# An antibody Fv against a PadR domain

Our binder covers a surface with two parts: a helical patch of tyrosines and charged side chains, and a pair of strands joined by a loop. It belongs to a bacterial protein, the transcription regulator PadR N-terminal domain-containing protein.

Here is the target: MDIQVPTVVLDGTVLSILSKEDTYGYVITKTVQEHLNISESTMYPVLRRLKKNNYLTNYDEPFEGRIRRYYHITDEGVARLAEIRTAWSDFDKSVNALLEGE

And here is our starting antibody: VH: EVQLVESGGGLVKPGGSLRLSCAASGFTFSKYIMHWVRQTPEKRLEWVATIYPKGKFTYFPDSVKGRFTISRDNAKNSLYLQMNSLRAEDTAVYYCARMDDDDDTGEPIGIGVWGQGTTVTVSS VL: DIVMTQTPLSLSVTPGQPASISCKSSQRLVDPVGRNHLNWYLQKPGQSPQLLIYYGSKRASGVPDRFSGSGSGTDFTLKISRVEAEDVGVYYCMQVLSVLLTFGGGTKVEIK

Here is the predicted structure of the unmutated complex.
Amino acid sequence: MDIQVPTVVLDGTVLSILSKEDTYGYVITKTVQEHLNISESTMYPVLRRLKKNNYLTNYDEPFEGRIRRYYHITDEGVARLAEIRTAWSDFDKSVNALLEGE
Amino acid sequence: EVQLVESGGGLVKPGGSLRLSCAASGFTFSKYIMHWVRQTPEKRLEWVATIYPKGKFTYFPDSVKGRFTISRDNAKNSLYLQMNSLRAEDTAVYYCARMDDDDDTGEPIGIGVWGQGTTVTVSS
Amino acid sequence: DIVMTQTPLSLSVTPGQPASISCKSSQRLVDPVGRNHLNWYLQKPGQSPQLLIYYGSKRASGVPDRFSGSGSGTDFTLKISRVEAEDVGVYYCMQVLSVLLTFGGGTKVEIK
């Protein structure tokens, strides 16, 4: 039985990865896939939405003879990540209370 | 509307020099990888130079490396190709070109916008 | 350098009939996420090249669905299901896997 991952949670996972270091779409996708059953096509809208909302920027650099697009979390993205972490903590606490019969 | 307009082509003798310009409009020029691509009289397309958005990285094929220099002025939305030690085989139509992104993913796709071209003839 | 080999060199097609163009690369053009970095361009008479297909099979905006790209790895095909008069020109494949871009030799398509 699979639980669908809410959009805001996916946003948070991407921002969390980028808060540690700049990286590119392949690594972001694979890092999320190590923990969540999501497709590459699910990740495309996440990166695009976060860029549109100025939570991240991108830049192109060559790496090992190939074009590589790196993503960088903005100050606004850091603030958004903090909001998401708080919202998730509250949500997690509420759901656990109900599932565990409190 | 996105536009790329080349200029500076002409007739030059072997061993001479020529500087091409490309005026960009309708997009944020400073965000894009830009290229020069030439088309020979035999209708072959040959990539000849690339410059990254901040100008730090440039690339050339061996056929022009050391003779051609690419530069950009992001404040003026302009791309340049300096061609030195010109040879007959450099005779071509030279296109200014922009690297584009996939609308769906935002990832690079390759050249999506071409200028009209400027003709360079290297002849005695 | 990645060598791109296009066949045929020219193609004469009766209007309304299909056409097929082959492009082979000296190296695999697939990236780690499975995208094929192979583009197709059309240069109509008197015009600059225009992008038709990228990632091997994805149509650029405004390109009619009679154009389709297929293939993977090193072998790629552009098909025109029903050739029209406006499809006349020279078709080129190009790889963008490497920072050193390379084109195929071109295929001239004519209507007879």

Every binding verdict here is computed from predicted structures, with nothing measured. Numbering runs sequentially along each chain. Binder residues are marked heavy-chain or light-chain, and their contact partners belong to the target.

## Around the helices and the loop

We begin with light-chain R35Y, replacing an arginine that forms a salt bridge with E40 and a hydrogen bond with Y44. Predicted classification: affinity-neutral. The tyrosine finds no steady partner, suggesting those bonds add little net benefit. Only improvements carry forward, so arginine stays.

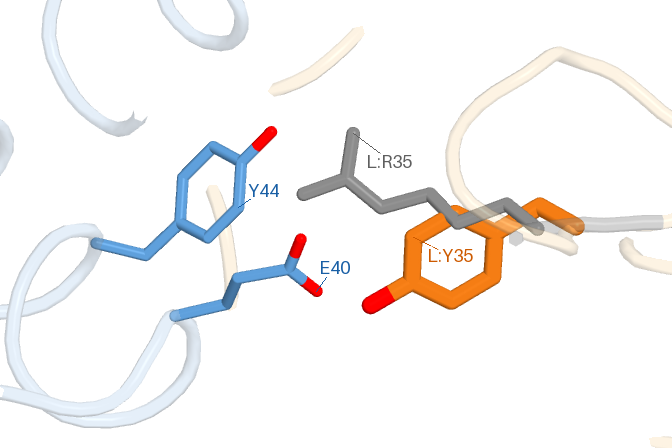
Light-chain R35Y beside target E40 and Y44, with the old side chain gray, the new orange and the target's residues blue. Only one of the repeated predictions is pictured each time, with dashes for its possible hydrogen bonds; the text follows the consensus of the predictions, so the two can differ.

Next come heavy-chain Y52I, E107G and P108G. The tyrosine lies against D60, E61 and P62, the glutamate hydrogen-bonds to Y71, and the proline rests on I67 and R69. From what the model says, the trio likely diminishes binding greatly. No reliable pose emerges, and we cannot apportion blame.

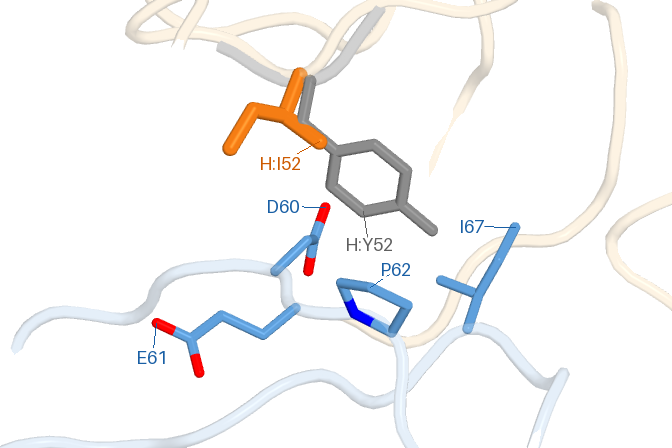
Heavy-chain Y52I, overlaid on the earlier pose, with target D60, E61, P62 and I67.

Light-chain V33K replaces a valine touching Y26. If you make this edit, predicted binding goes down. The binder's placement becomes uncertain; perhaps a charge is poorly accommodated against that ring.

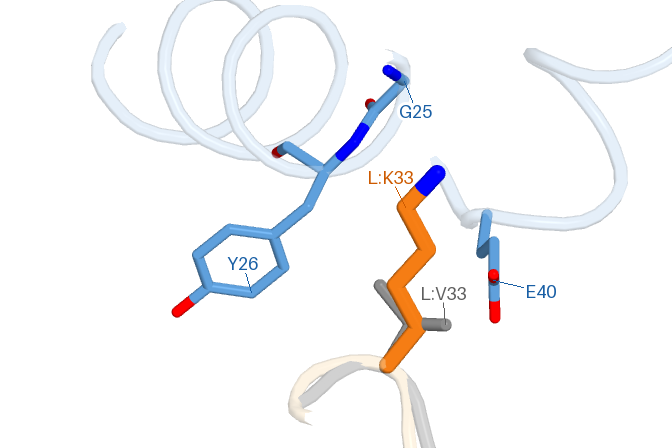
Light-chain V33K, overlaid on the earlier pose, with target Y26 and E40.

Light-chain V99L alters a residue that nestles against G65 and R66 and bonds backbone to backbone with G65. Engineered into the running best, it loosens modelled binding. Without a trustworthy pose, we can only guess that the loop prefers valine's compact shape.

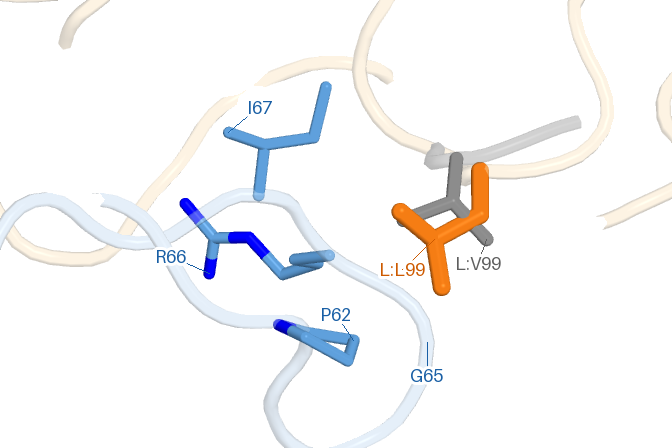
Light-chain V99L with target P62, G65, R66 and I67.

Heavy-chain T105G removes a side chain resting on Y44. Relative to the running best, it is likely neutral for predicted binding. Glycine only grazes the target, but heavy-chain D101 gains packing on R69, possibly compensating.

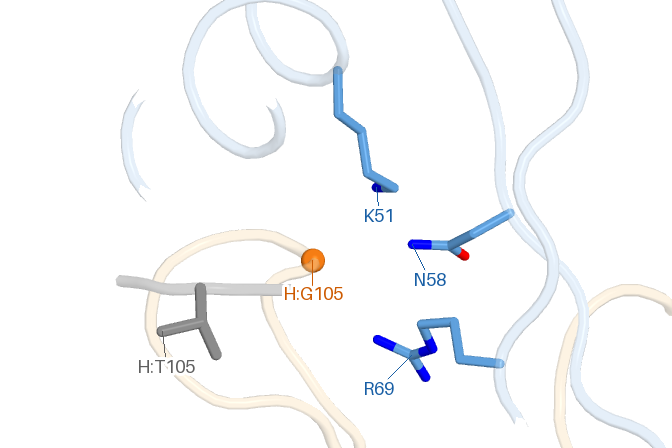
Heavy-chain T105G with target K51, N58 and R69, the old binder overlaid on the new pose.

## Along the strands

Now we combine heavy-chain Y52H and D104E with light-chain V99K. The tyrosine covers D60 through P62, the aspartate brushes Y44 and R48, and the valine holds G65 and R66. With these edits, the modelled binder appears to bind far less tightly. There is no dependable structure to tell us why.

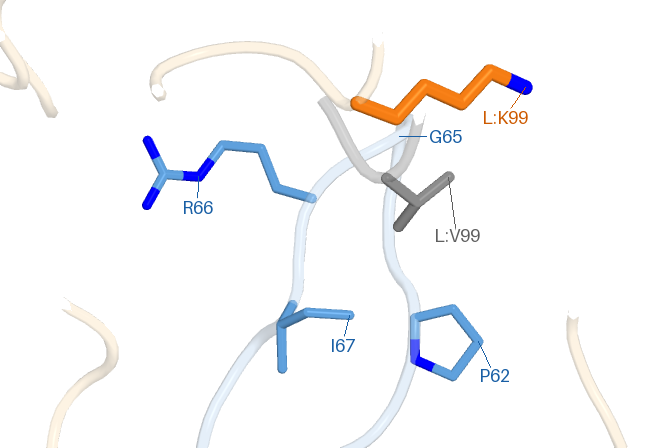
Light-chain V99K with target P62, G65, R66 and I67.

Heavy-chain Y52F takes just the hydroxyl off that ring over D60, E61 and P62. Predicted classification: strongly affinity-enhancing, and this becomes the running best. Phenylalanine keeps the same partners, so contacts alone don't explain the gain. Plausibly, the hydroxyl is costly to strip of water here.

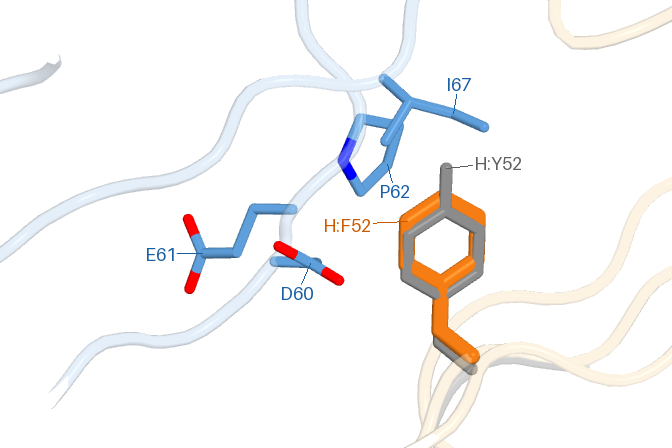
Heavy-chain Y52F with target D60, E61, P62 and I67.

Heavy-chain F52H changes the ring over those three residues again. According to the model, it likely diminishes binding sharply. No convincing pose remains. Histidine is smaller and more polar, so the site seems to favor a nonpolar aromatic ring.

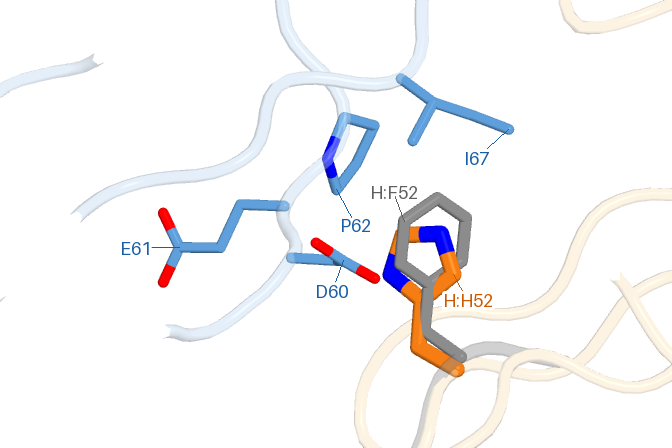
Heavy-chain F52H, overlaid on the earlier pose, with target D60, E61, P62 and I67.

Take heavy-chain I33V and F57I with light-chain S98R. The isoleucine contacts D60 and I67, the phenylalanine contacts E61 and P62, and the serine skims G65. Make these edits, and expected binding goes far down. Valine loses I67, the new isoleucine loses E61, and arginine lands near R66. Thinner packing and charge repulsion may both contribute.

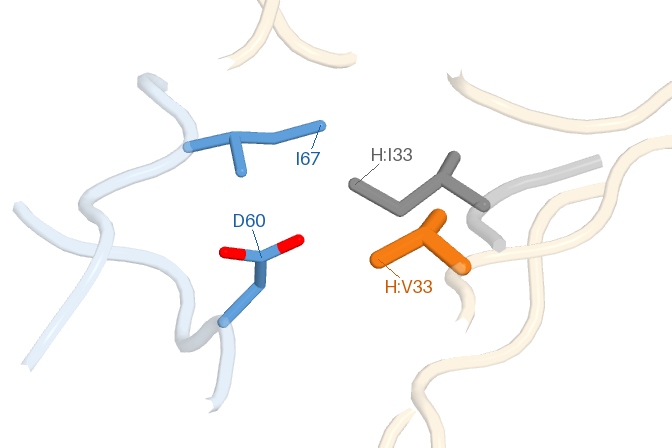
Heavy-chain I33V with target D60 and I67.

## Where helices and strands meet

This round joins heavy-chain E107D and P108G to light-chain V33E. The glutamate currently touches Y44 and bonds to Y71, the proline meets R69, and the valine meets Y26 and E40. Built into the running best, the set greatly loosens predicted binding. Both heavy-chain positions nearly lose contact, which may outweigh the new glutamate's hydrogen bond to Y44.

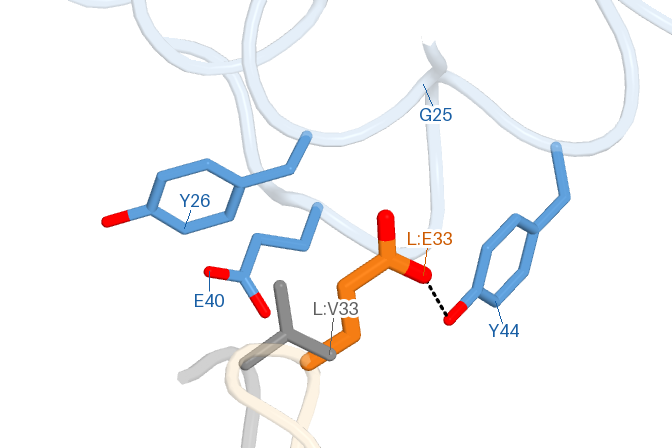
Light-chain V33E with target Y26, E40 and Y44.

Now consider heavy-chain D101I with light-chain P32E and V33M. The aspartate pairs with R69, the proline leans on Y26, and the valine on Y26 and E40. The combination is likely beneficial for computed binding, and all three edits carry forward. Isoleucine hardly reaches R69, but glutamate keeps Y26 and forms salt bridges with R66 and R68, while methionine spreads over Y26, T29, E40 and Y44. Either light-chain edit could explain the gain, though neither is tested alone.

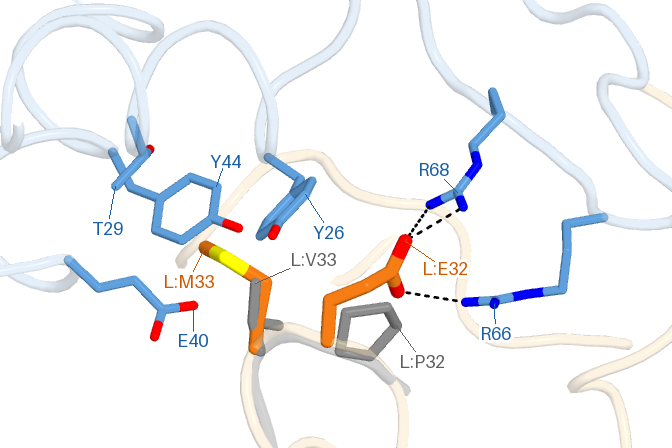
Light-chain V33M and P32E with target Y26, T29, E40, Y44, R66 and R68.

Next are heavy-chain D103T and E107D with light-chain V96I. The aspartate grazes R48, the glutamate engages Y44 and Y71, and the valine grazes I67. With these edits, the binder appears to bind less tightly in the prediction. Isoleucine settles onto I67, but the shortened acid loses its hydrogen bond to Y71, so lost reach is one possible cause.

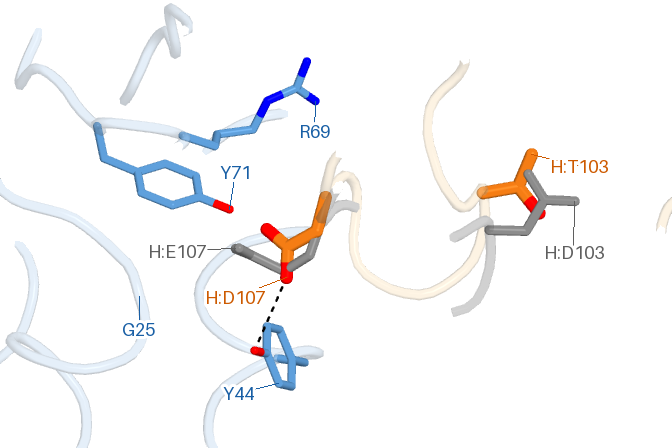
Heavy-chain E107D and D103T with target Y44, R69 and Y71.

Heavy-chain I101R comes with light-chain R35I and L97W. The isoleucine skims R69, the arginine hydrogen-bonds to Y44, and the leucine holds R66 through packing and a backbone hydrogen bond. Predicted classification: affinity-neutral, so none is kept. Tryptophan preserves the R66 contacts, while the new isoleucine scarcely meets Y44. The new arginine pairs with D60 but approaches positive R69, effects that may cancel.

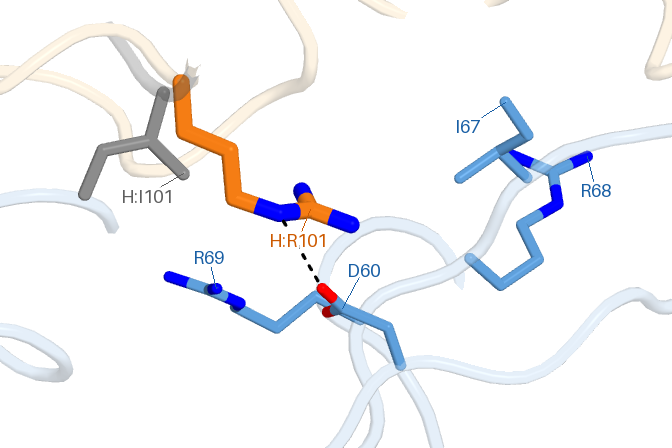
Heavy-chain I101R with target D60, I67, R68 and R69.

## Around the charged strand residues

Heavy-chain K31E reverses a charge at the fringe of D60. From what the model says, it likely enhances binding, and we keep it. Glutamate also makes little contact, but heavy-chain I101 now packs against D60 and R69, and heavy-chain D103 pairs with R69, as some other contacts lapse. The benefit may be indirect, perhaps a better charge match to the arginine-rich strand.

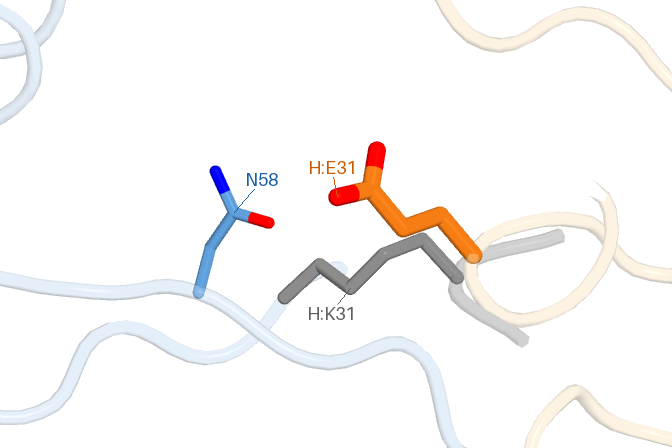
Heavy-chain K31E with target N58.

Light-chain D31Q neutralizes an aspartate that just reaches R66. If you make this edit, predicted binding stays put, so we retain aspartate. Glutamine lies against R66, but heavy-chain E107 loses salt bridges to R66 and R68, possibly an even trade.

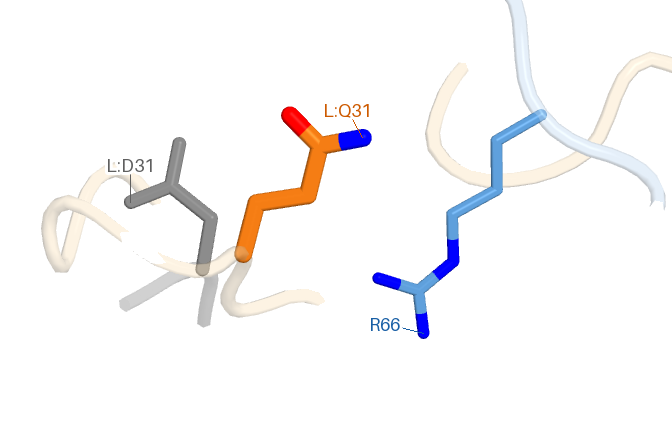
Light-chain D31Q with target R66.

Now try heavy-chain I33Y, F57V and T105F. The isoleucine sits on D60 and I67, the phenylalanine on E61 and P62, and the threonine on Y44. Engineered into the running best, these edits severely loosen modelled binding. The pose is unresolved, so crowding from the larger rings and a gap left by valine remain guesses.

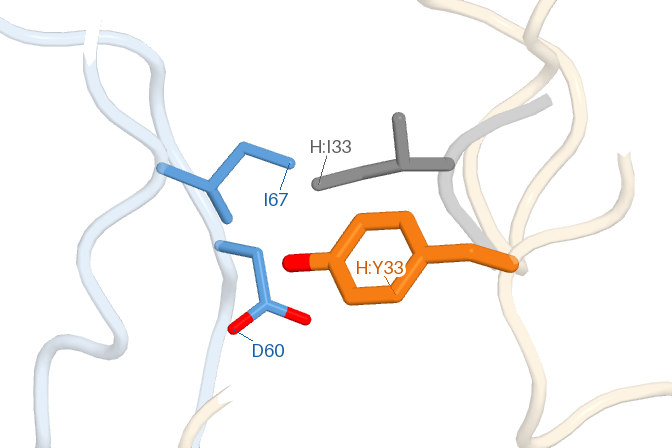
Heavy-chain I33Y with target D60 and I67.

Heavy-chain I101Y and P108G accompany light-chain M33E. The isoleucine touches D60 and R69, the proline I67, and the methionine Y26 and E40. Relative to the running best, this set is likely very detrimental to predicted binding. Tyrosine hydrogen-bonds to both its partners, but glycine leaves I67 and glutamate keeps only Y26. A floppier loop or an acid near E40 could be responsible.

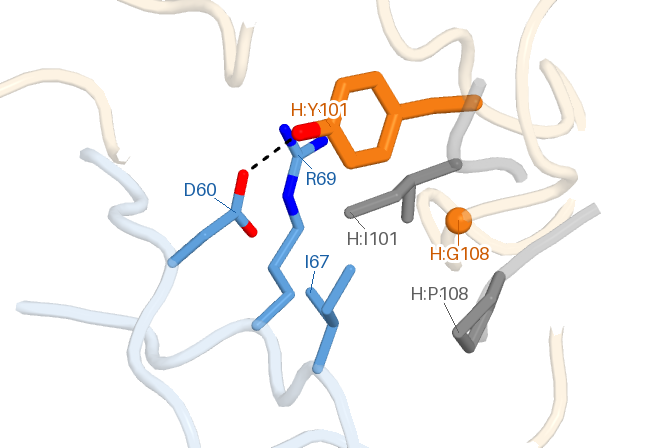
Heavy-chain I101Y and P108G with target D60, I67 and R69.

## The whole interface

The best design carries heavy-chain K31E, Y52F and D101I with light-chain P32E and V33M. It has a confidently modelled interface and is predicted to bind far better than the start.

Here is its sequence: VH: EVQLVESGGGLVKPGGSLRLSCAASGFTFSEYIMHWVRQTPEKRLEWVATIFPKGKFTYFPDSVKGRFTISRDNAKNSLYLQMNSLRAEDTAVYYCARMDIDDDTGEPIGIGVWGQGTTVTVSS VL: DIVMTQTPLSLSVTPGQPASISCKSSQRLVDEMGRNHLNWYLQKPGQSPQLLIYYGSKRASGVPDRFSGSGSGTDFTLKISRVEAEDVGVYYCMQVLSVLLTFGGGTKVEIK

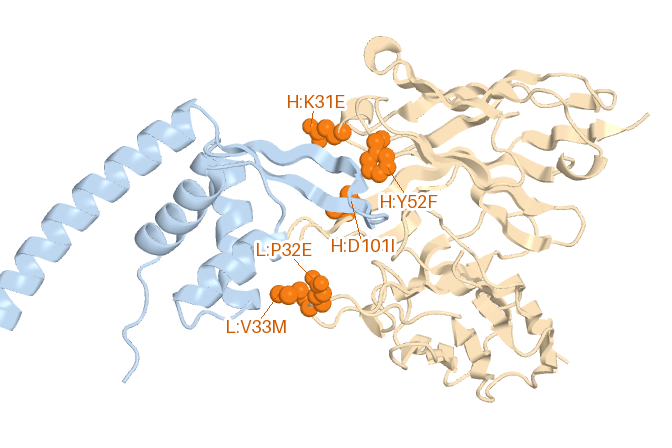
The final complex, with the target pale blue, the binder pale orange and side chains that differ from the start as orange spheres.

So what does this target want? On the strands, the predictions most clearly favor phenylalanine at heavy-chain 52, covering D60 through P62 and I67. Heavy-chain I33, F57 and P108 extend that packing and seem worth keeping, though they change only in groups. At the loop, compact light-chain V99 is preferred to leucine.

On the helices, the predictions lean toward an uncharged side chain, such as methionine, at light-chain 33 against Y26. Acids appear to suit the target's arginines: heavy-chain D103 pairs with R69, D104 with R48, and E107 with R66 and R68. Light-chain E32 keeps only its Y26 packing in the final model, so its salt bridges are less certain. Glutamate beats lysine at peripheral heavy-chain 31, while light-chain 35 and heavy-chain 105 tolerate some change.

The predictions discourage histidine at heavy-chain 52 and lysine at light-chain 33. On the weaker evidence of combined edits, they also discourage glutamate at light-chain 33, shortening heavy-chain E107, glycine at heavy-chain 108, and a positive charge beside the target's R66.